# An antibody Fv against human PPT2

The starting design is an antibody Fv modelled on a patch of helices and loops of human lysosomal thioesterase PPT2. All structures and changes in binding described here come from computation, not measurement.

Target: SYKPVIVVHGLFDSSYSFRHLLEYINETHPGTVVTVLDLFDGRESLRPLWEQVQGFREAVVPIMAKAPQGVHLICYSQGGLVCRALLSVMDDHNVDSFISLSSPQMGQYGDTDYLKWLFPTSMRSNLYRICYSPWGQEFSICNYWHDPHHDDLYLNASSFLALINGERDHPNATVWRKNFLRVGHLVLIGGPDDGVITPWQSSFFGFYDANETVLEMEEQLVYLRDSFGLKTLLARGAIVRCPMAGISHTAWHSNRTLYETCIEPWLS

Starting design: VH: QVQLVQSGAEVKKPGSSVKVSCKASGGTFSSYAISWVRQAPGQGLEYLGWIIPMFGIARYNEKFKGRVTITADKSTSTAYMELSSLRSEDTAVYYCARGYAFTDDMEGYFDYWGQGTMVTVSS VL: DVVMTQSPLSLPVTLGQPASISCRSSQSLVYYDANTWLYWFQQRPGQSPRRLIYKVSNLDSGVPDRFSGSGSGTDFTLKISRVEAEDVGVYYCMQATHRPYTFGQGTKLEIK

Structure prediction before any mutation:
């Protein structure tokens, strides 16, 4: 009766993290088939994002094939970037709701506990030296690091985010945009108390300008140029923004009010 | 001062596997990459792959993918390289080296090398 | 894979005379951060490789100042201003701009 749900986890994560989300779905949408993909767990989540996209693509194909009426994606944190790229590279996906749960969609520029653990001797103002080096792009976090003070390096060195955003020319950009636009709804979830995603507005396709002033989605060049379909989706009424205060980064998938308000209405 | 000490020489039969160890001392083992490079007798250097022990993730030269496995044990500060399905052309000295250190300017790139481990593959 | 081509492959030199080793890459080694990730190593007989020069021209600590590196793009040179007996060995260039990292064939320096 309900469409199957596919869950894609984030950095240093595993399927156990979603036990509460699974409980909420079962209570409100009984009989829904939910698959939490158990790929690139823990430290494997540091693999280049294009490798993760390929692996997740292989895992979702049989699930989508068994559900010709469509599926929903719930993608958390780094997983939201994996999912967005997946929707761009798959010309045969049947995703209705793409639910992006506090994902750094326009990139990350923050000194977080995860980044301090990975790069203990560096500050955010200096991470560009690591991330925009040839070997730095071998780490998933660097695939979406977006230093607003070194935009020229980001635009040229990013092997993932600058490409899927259409910020750098790519021969597949037109096809990727067409594929992404096949999604029924784009549901953007995040909030000011996340504590990890920096700026938190990245979850809504906002990001810093060179002065670290946040420009909202509609002020971004990628939106104005409709590089990968955001302007088209908004004009269709297909973008849902669901900000919520008071939720820390690790609590998005275990907050009942968040689920009921932002997720549940989109699991038809 | 970083120091890399490798396991002793090995003689192996074709079709078998070898596992070479590389024990690090000095500095923080988990904070830098360990790379593996080999040198066949009378030949040049050939890159095999690397691991960053902090992340537990290895990367391989595609030429060797499927036959080489690189791992690390943080508790003993030791990296390992295992090469399977050995052939006579795998006869070489195998070196570990510090691939890079996590510094702002990335200066620690192949700056320390182990003493080498001779692996001989013969029937 | 980026091919690194060294010349000469064998370099007999008289003590006290200069030596020059060429390294050419099949692709530009200039990266987007303006760094050129080209390295030189020395391997003395029976020993492990030792890094001499990092990022084209930067001399490692403890390496004599008679060694120097230069070049740009695809063409690079290692020079020894006055060869000494301890300089005998094989010299390798290596690029780290492109995956996989690749080495030149080596240049064997000998005293004639």
């Amino acid at each position: 009766s309900y469409k199957p749900v596919i869950v894609v986890h984030g950095l240093f994560d595993s399927s156990y993290s979603f036990r509460h989300l699974l409980e909420y779905i079962n209570e409100t949408h009984p009989g829904t088939v939910v698959t939490v993909l158990d790929l690139f767990d823990g430290r494997e989540s540091l693999r280049p994002l294009w490798e993760q996209v390929q692996g997740f693509r292989e895992a979702v194909v049989p699930i989508m094939a068994k559900a010709p009426q469509g599926v929903h994606l719930i993608c958390y944190s780094q997983g939201g970037l994996v999912c967005r790229a997946l929707l761009s590279v798959m010309d045969d996906h049947n995703v209705d709701s793409f639910i992006s749960l506090s994902s750094p969609q326009m990139g990350q520029y923050g000194d977080t506990d995860y980044l301090k653990w990975l790069f203990p001797t560096s500050m955010r103002s200096n991470l560009y030296r690591i991330c925009y080096s040839p070997w730095g792009q071998e780490f998933s976090i660097c695939n979406y690091w977006h230093d607003p003070h070194h935009d020229d390096l980001y635009l040229n060195a990013s092997s993932f985010l600058a490409l899927i955003n259409g910020e750098r020319d790519h021969p597949n950009a037109t096809v990727w945009r067409k594929n992404f636009l096949r999604v029924g709804h784009l549901v953007l979830i995040g909030g000011p108390d996340d504590g990890v995603i920096t700026p938190w507005q990245s979850s809504f396709f906002g990001f810093y300008d060179a002065n670290e002033t946040v420009l909202e989605m509609e002020e971004q060049l990628v939106y104005l140029r409709d590089s990968f379909g955001l302007k088209t989706l908004l004009a269709r009424g297909a973008i849902v923004r669901c900000p919520m205060a008071g939720i820390s980064h690790t609590a998005w998938h275990s907050n009942r009010t968040l689920y009921e308000t932002c997720i549940e209405p989109w699991l038809s | 001062q970083v120091q890399l000490v490798q396991s002793g020489a090995e003689v192996k039969k074709p079709g078998s596997s070898v596992k070479v160890s590389c024990k690090a001392s000095g500095g923080t083992f988990s904070s830098y990459a360990i790379s593996w490079v080999r040198q066949a007798p009378g030949q040049g250097l050939e890159y095999l792959g690397w691991i960053i022990p902090m992340f537990g993730i290895a990367r391989y030269n595609e030429k060797f993918k499927g036959r080489v496995t690189i791992t690390a044990d943080k508790s003993t500060s030791t990296a390992y390289m295992e090469l399977s399905s050995l052939r006579s052309e795998d006869t070489a000295v195998y070196y570990c080296a510090r691939g890079y250190a996590f510094t702002d300017d990335m200066e620690g790139y192949f700056d320390y090398w182990g003493q080498g481990t001779m692996v001989t593959v013969s029937s | 894979d980026v091919v690194m081509t060294q010349s000469p492959l064998s370099l007999p030199v008289t003590l006290g005379q200069p030596a020059s080793i060429s390294c050419r890459s099949s692709q530009s080694l200039v990266y987007y951060d303006a760094n050129t990730w080209l390295y030189w190593f020395q391997q003395r007989p029976g020993q492990s490789p030792r890094r001499l020069i990092y990022k084209v021209s930067n001399l490692d600590s403890g390496v004599p100042d008679r060694f120097s590196g230069s070049g740009s793009g695809t063409d690079f040179t290692l020079k020894i201003s006055r060869v000494e007996a301890e300089d005998v060995g094989v010299y390798y260039c290596m690029q780290a701009t492109h995956r996989p990292y690749t080495f030149g064939q080596g240049t064997k320096l000998e005293i004639k």

Numbering runs sequentially along each chain. In CDR-H2, heavy-chain W50, I52, M54, F55 and I57 cover a largely hydrophobic surface that includes target L46, L118 and F139. CDR-H3 gathers around target W135, while CDR-L1 lies over target S133, P134, N156 and A157. Heavy-chain R59 and light-chain R99 both form salt bridges with target E138.

## CDR-L1 and the heavy-chain loops

The first step combines light-chain Y31I, Y32T and W37S, and is predicted to destabilize the complex. Originally, light-chain Y31 hydrogen-bonds to the target S133 backbone and joins light-chain W37 against target P134, while light-chain Y32 rests on target N156 and A157. The variant cannot be placed reliably. Losing broad aromatic faces is a plausible cause, though no single mutation can be blamed.

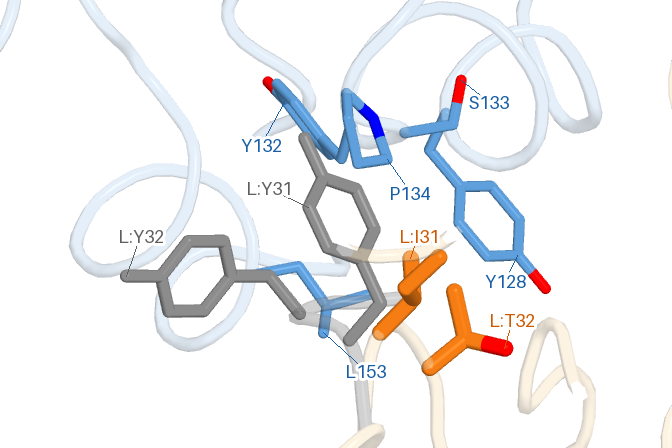
Light-chain Y31I and Y32T near target Y132, S133 and P134, with the old binder laid onto the new pose, old side chains gray, new ones orange and target residues blue. Dashes in these pictures mark polar contacts in a single prediction; the text goes by what most predictions agree on, which may be fewer bonds.

With heavy-chain S31Y and M106W plus light-chain W37Y, the Fv is predicted to bind more tightly than the start. Heavy-chain Y31 reaches target P120, where serine had no steady partner, and light-chain Y37 keeps a ring against target P134. Heavy-chain W106 gives up methionine's contacts with target I130 and W135 without settling on others. The pose also shifts, so credit stays with the set, and this variant becomes the current lead.

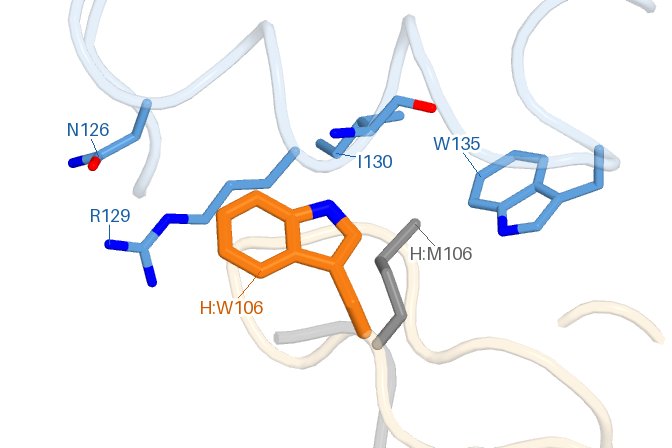
Heavy-chain M106W with target N126, R129, I130 and W135.

Heavy-chain F55R, together with the reversion W106M, is predicted to destabilize the complex greatly. In the current lead, heavy-chain F55 sits among target L46, L118, F119 and F139, an oily setting that probably accommodates a charge poorly. The variant has no dependable pose, however, and the reversion may contribute.

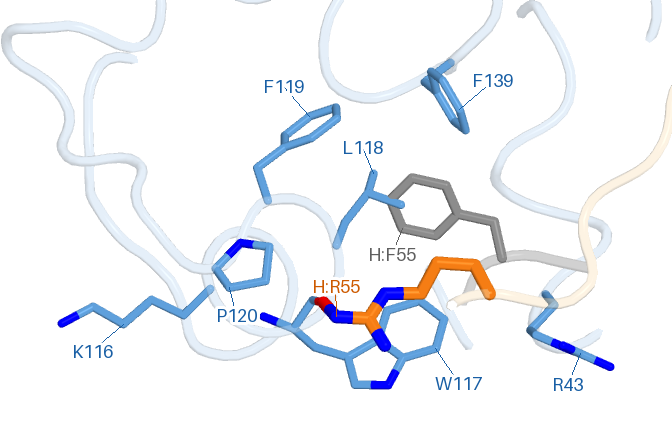
Heavy-chain F55R with target W117, L118, F119 and F139.

Pairing heavy-chain Y31L with W106M gives an Fv predicted to bind far more weakly, again with uncertain placement. The tyrosine ring that lay on target P120 is gone. Since this step and the previous one both remove heavy-chain W106, that tryptophan may matter more than its lack of steady contacts suggests.

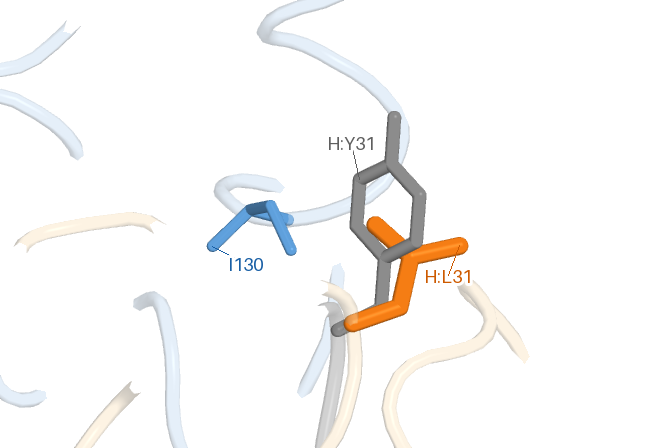
Heavy-chain Y31L and target I130, with the old binder superimposed on the new pose.

## Around target W135

Heavy-chain A101E alone is predicted to destabilize the complex severely. The alanine has no lasting contact with PPT2, and the variant yields no trustworthy pose to inspect. Its loop neighbors lie against target W135, so a longer, charged side chain may crowd the loop or be costly to bury.

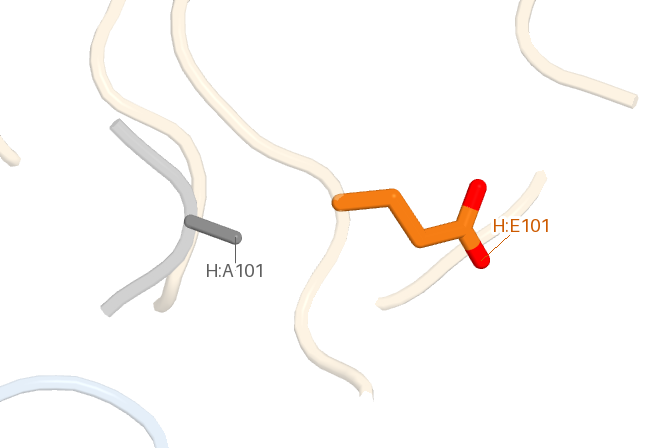
Heavy-chain A101E, with the old binder overlaid on the new pose.

The heavy-chain W50M variant is predicted to bind more weakly. Tryptophan spans target W135, E138 and F139, whereas methionine reaches only the aromatic residues. The pose shifts, and light-chain R99 stops packing against target E138. New contacts from heavy-chain M54 to target F119 and M123 apparently do not make up for the broad indole.

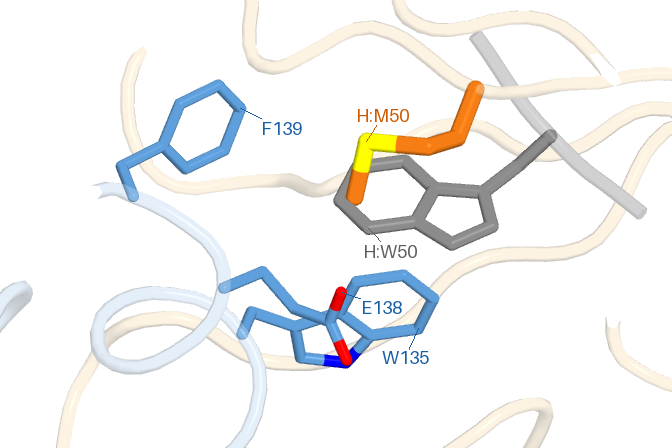
Heavy-chain W50M beside target W135, E138 and F139.

Heavy-chain A101G is predicted to stabilize the complex, and joins the current lead. Glycine only grazes target W135, but heavy-chain F102 now meets target F139. Meanwhile, heavy-chain R59 loses a hydrogen bond to the target E138 backbone, and heavy-chain Y109 leaves target W135. Taken with the glutamate result, this suggests that the position rewards small size or backbone freedom.

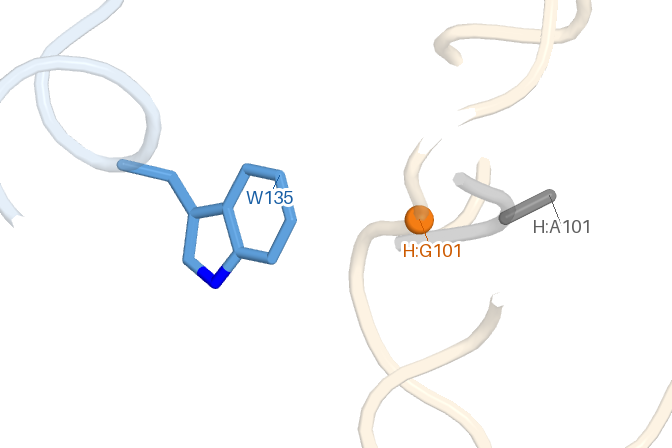
Heavy-chain A101G next to target W135.

Predicted binding is essentially unchanged by heavy-chain Y100R, so the tyrosine stays. Arginine also lies against target W135, presumably using its long stem or flat guanidinium group. The heavy-chain backbone gains hydrogen bonds to target R47 and W135, but some packing on target P120 and F139 disappears, and these effects may cancel.

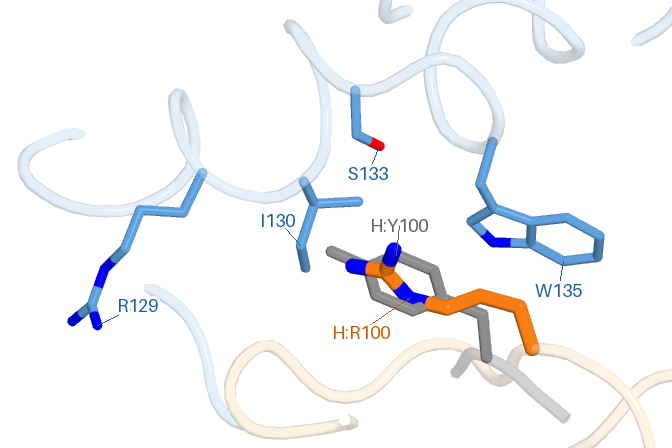
Heavy-chain Y100R with target R129, I130, S133 and W135.

## The light chain at target P134

Light-chain Y31L is predicted to make the Fv bind much more weakly. Leucine still touches target S133 and P134, as tyrosine does, so the local contacts do not explain the drop. Farther away, heavy-chain I52, Y100 and F102 all lose target W135, although new contacts form with target L118 and F119. The light-chain tyrosine may help orient the whole Fv.

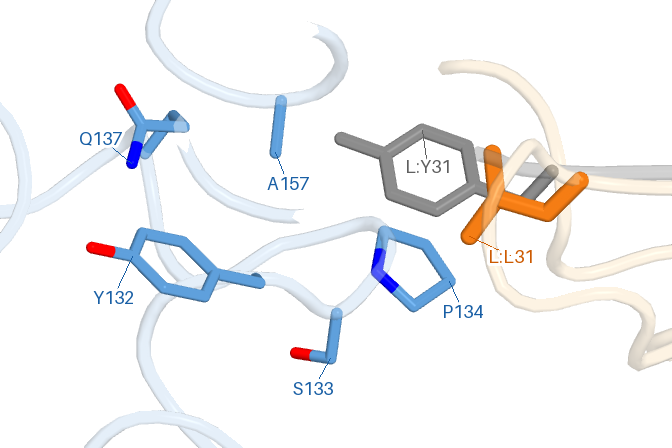
Light-chain Y31L with target Y132, S133, P134 and Q137.

Light-chain Y31H is likewise predicted to destabilize the complex strongly, and leaves the binding pose unresolved. Histidine keeps a ring, but a smaller, more polar one. Proline often stacks well against tyrosine, and neither replacement seems to reproduce that fit at target P134.

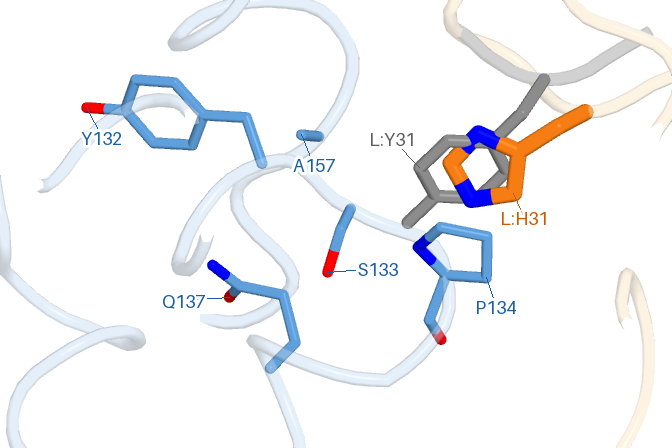
Light-chain Y31H with target S133, P134, Q137 and A157.

## CDR-H3 and the polar contacts

With heavy-chain Y100P, the Fv is predicted to bind far more tightly, and the mutation is carried forward. Proline keeps the contact with target W135, which heavy-chain A33 now shares. Heavy-chain Y31 gains a hydrogen bond to the target W117 backbone, and the heavy-chain A58 backbone gains one to target R47, while heavy-chain I57 leaves target F139. Tyrosine, arginine and proline all touch the same tryptophan, so proline's advantage may lie in its compact ring and its restraint of the loop.

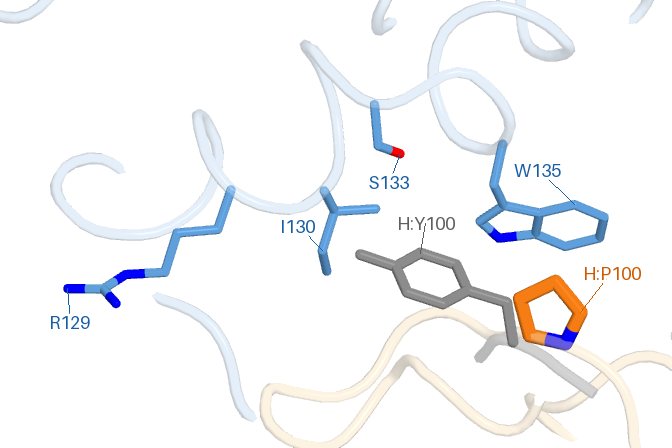
Heavy-chain Y100P among target R129, I130, S133 and W135.

Heavy-chain R59H leaves the predicted stability about the same and is not kept. Arginine forms salt bridges with target E51 and E138 but also sits near the positive charge of target R47. Histidine has no steady partner, so relief from repulsion may offset the lost attraction.

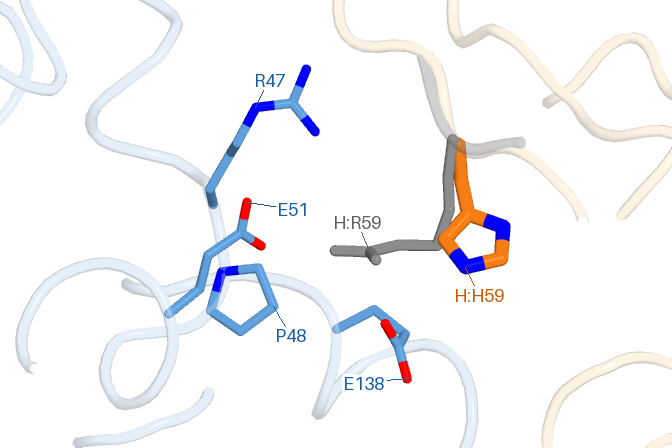
Heavy-chain R59H with target R47, P48, E51 and E138.

The heavy-chain F102L variant is predicted to bind about as tightly as the current lead, which stands. Phenylalanine contacts target F119, W135 and F139, and leucine trades target W135 for L118. This hydrophobic patch seems to accept either shape.

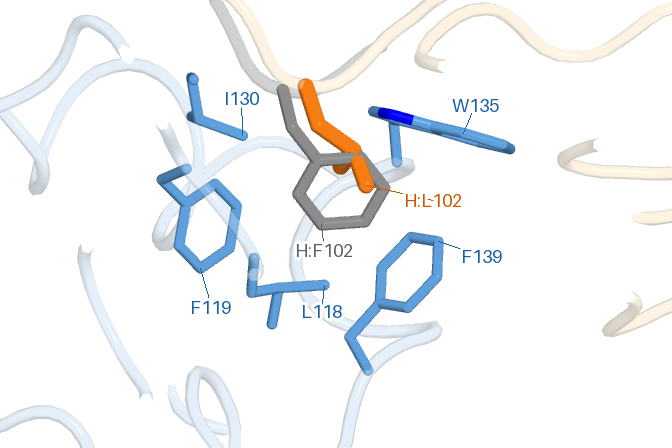
Heavy-chain F102L with target L118, F119, W135 and F139.

Heavy-chain D104Q is predicted neither to stabilize nor to destabilize the complex appreciably, and aspartate is retained. Glutamine loses the hydrogen bond to target S122 but keeps the backbone hydrogen bond with target T121 and leans against that residue. Salt bridges from heavy-chain R59 to target E138 and from light-chain R99 to target E51 also disappear, at little apparent net cost.

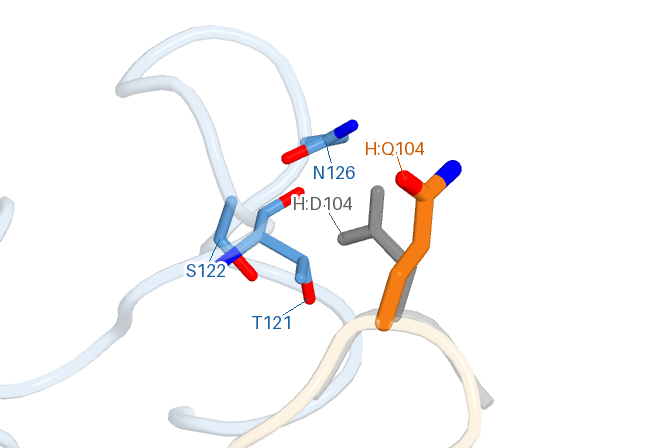
Heavy-chain D104Q near target T121, S122 and N126.

## The whole interface

The best design carries heavy-chain S31Y, Y100P, A101G and M106W with light-chain W37Y, and is predicted to bind far more tightly than the start. In its confidently modelled interface, heavy-chain W106 rests on target I130, S133 and W135, and the heavy-chain G101 backbone hydrogen-bonds to target W135.

Final design: VH: QVQLVQSGAEVKKPGSSVKVSCKASGGTFSYYAISWVRQAPGQGLEYLGWIIPMFGIARYNEKFKGRVTITADKSTSTAYMELSSLRSEDTAVYYCARGPGFTDDWEGYFDYWGQGTMVTVSS VL: DVVMTQSPLSLPVTLGQPASISCRSSQSLVYYDANTYLYWFQQRPGQSPRRLIYKVSNLDSGVPDRFSGSGSGTDFTLKISRVEAEDVGVYYCMQATHRPYTFGQGTKLEIK

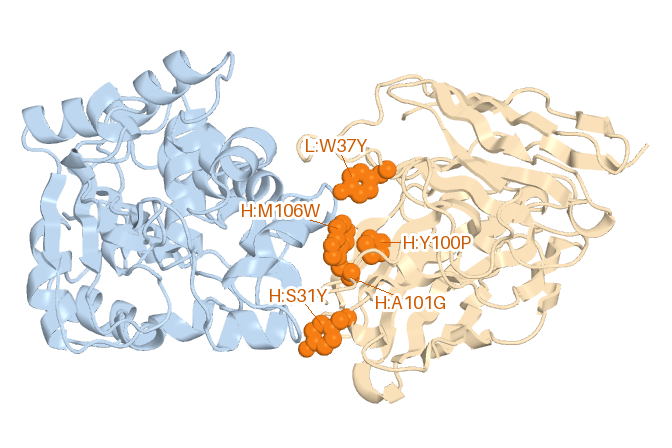
The final complex, with PPT2 pale blue, the Fv pale orange and side chains that differ from the start as orange spheres.

The predictions favor a binder that closes around target W135 and F139, using a broad tryptophan at heavy-chain 50 and a compact proline and glycine at heavy-chain 100 and 101. They also favor tyrosine at light-chain 31, against target P134. Aromatic residues at heavy-chain 31, 55 and 106 and light-chain 32 and 37 belong to the preferred design, though the evidence for them comes only from combined mutations.

There is more latitude in heavy-chain positions 59, 102 and 104, which tolerate histidine, leucine and glutamine respectively. The predictions argue against glutamate at heavy-chain 101, smaller replacements for heavy-chain W50 or light-chain Y31 and, less certainly, a charge at heavy-chain 55, facing target L46 and L118.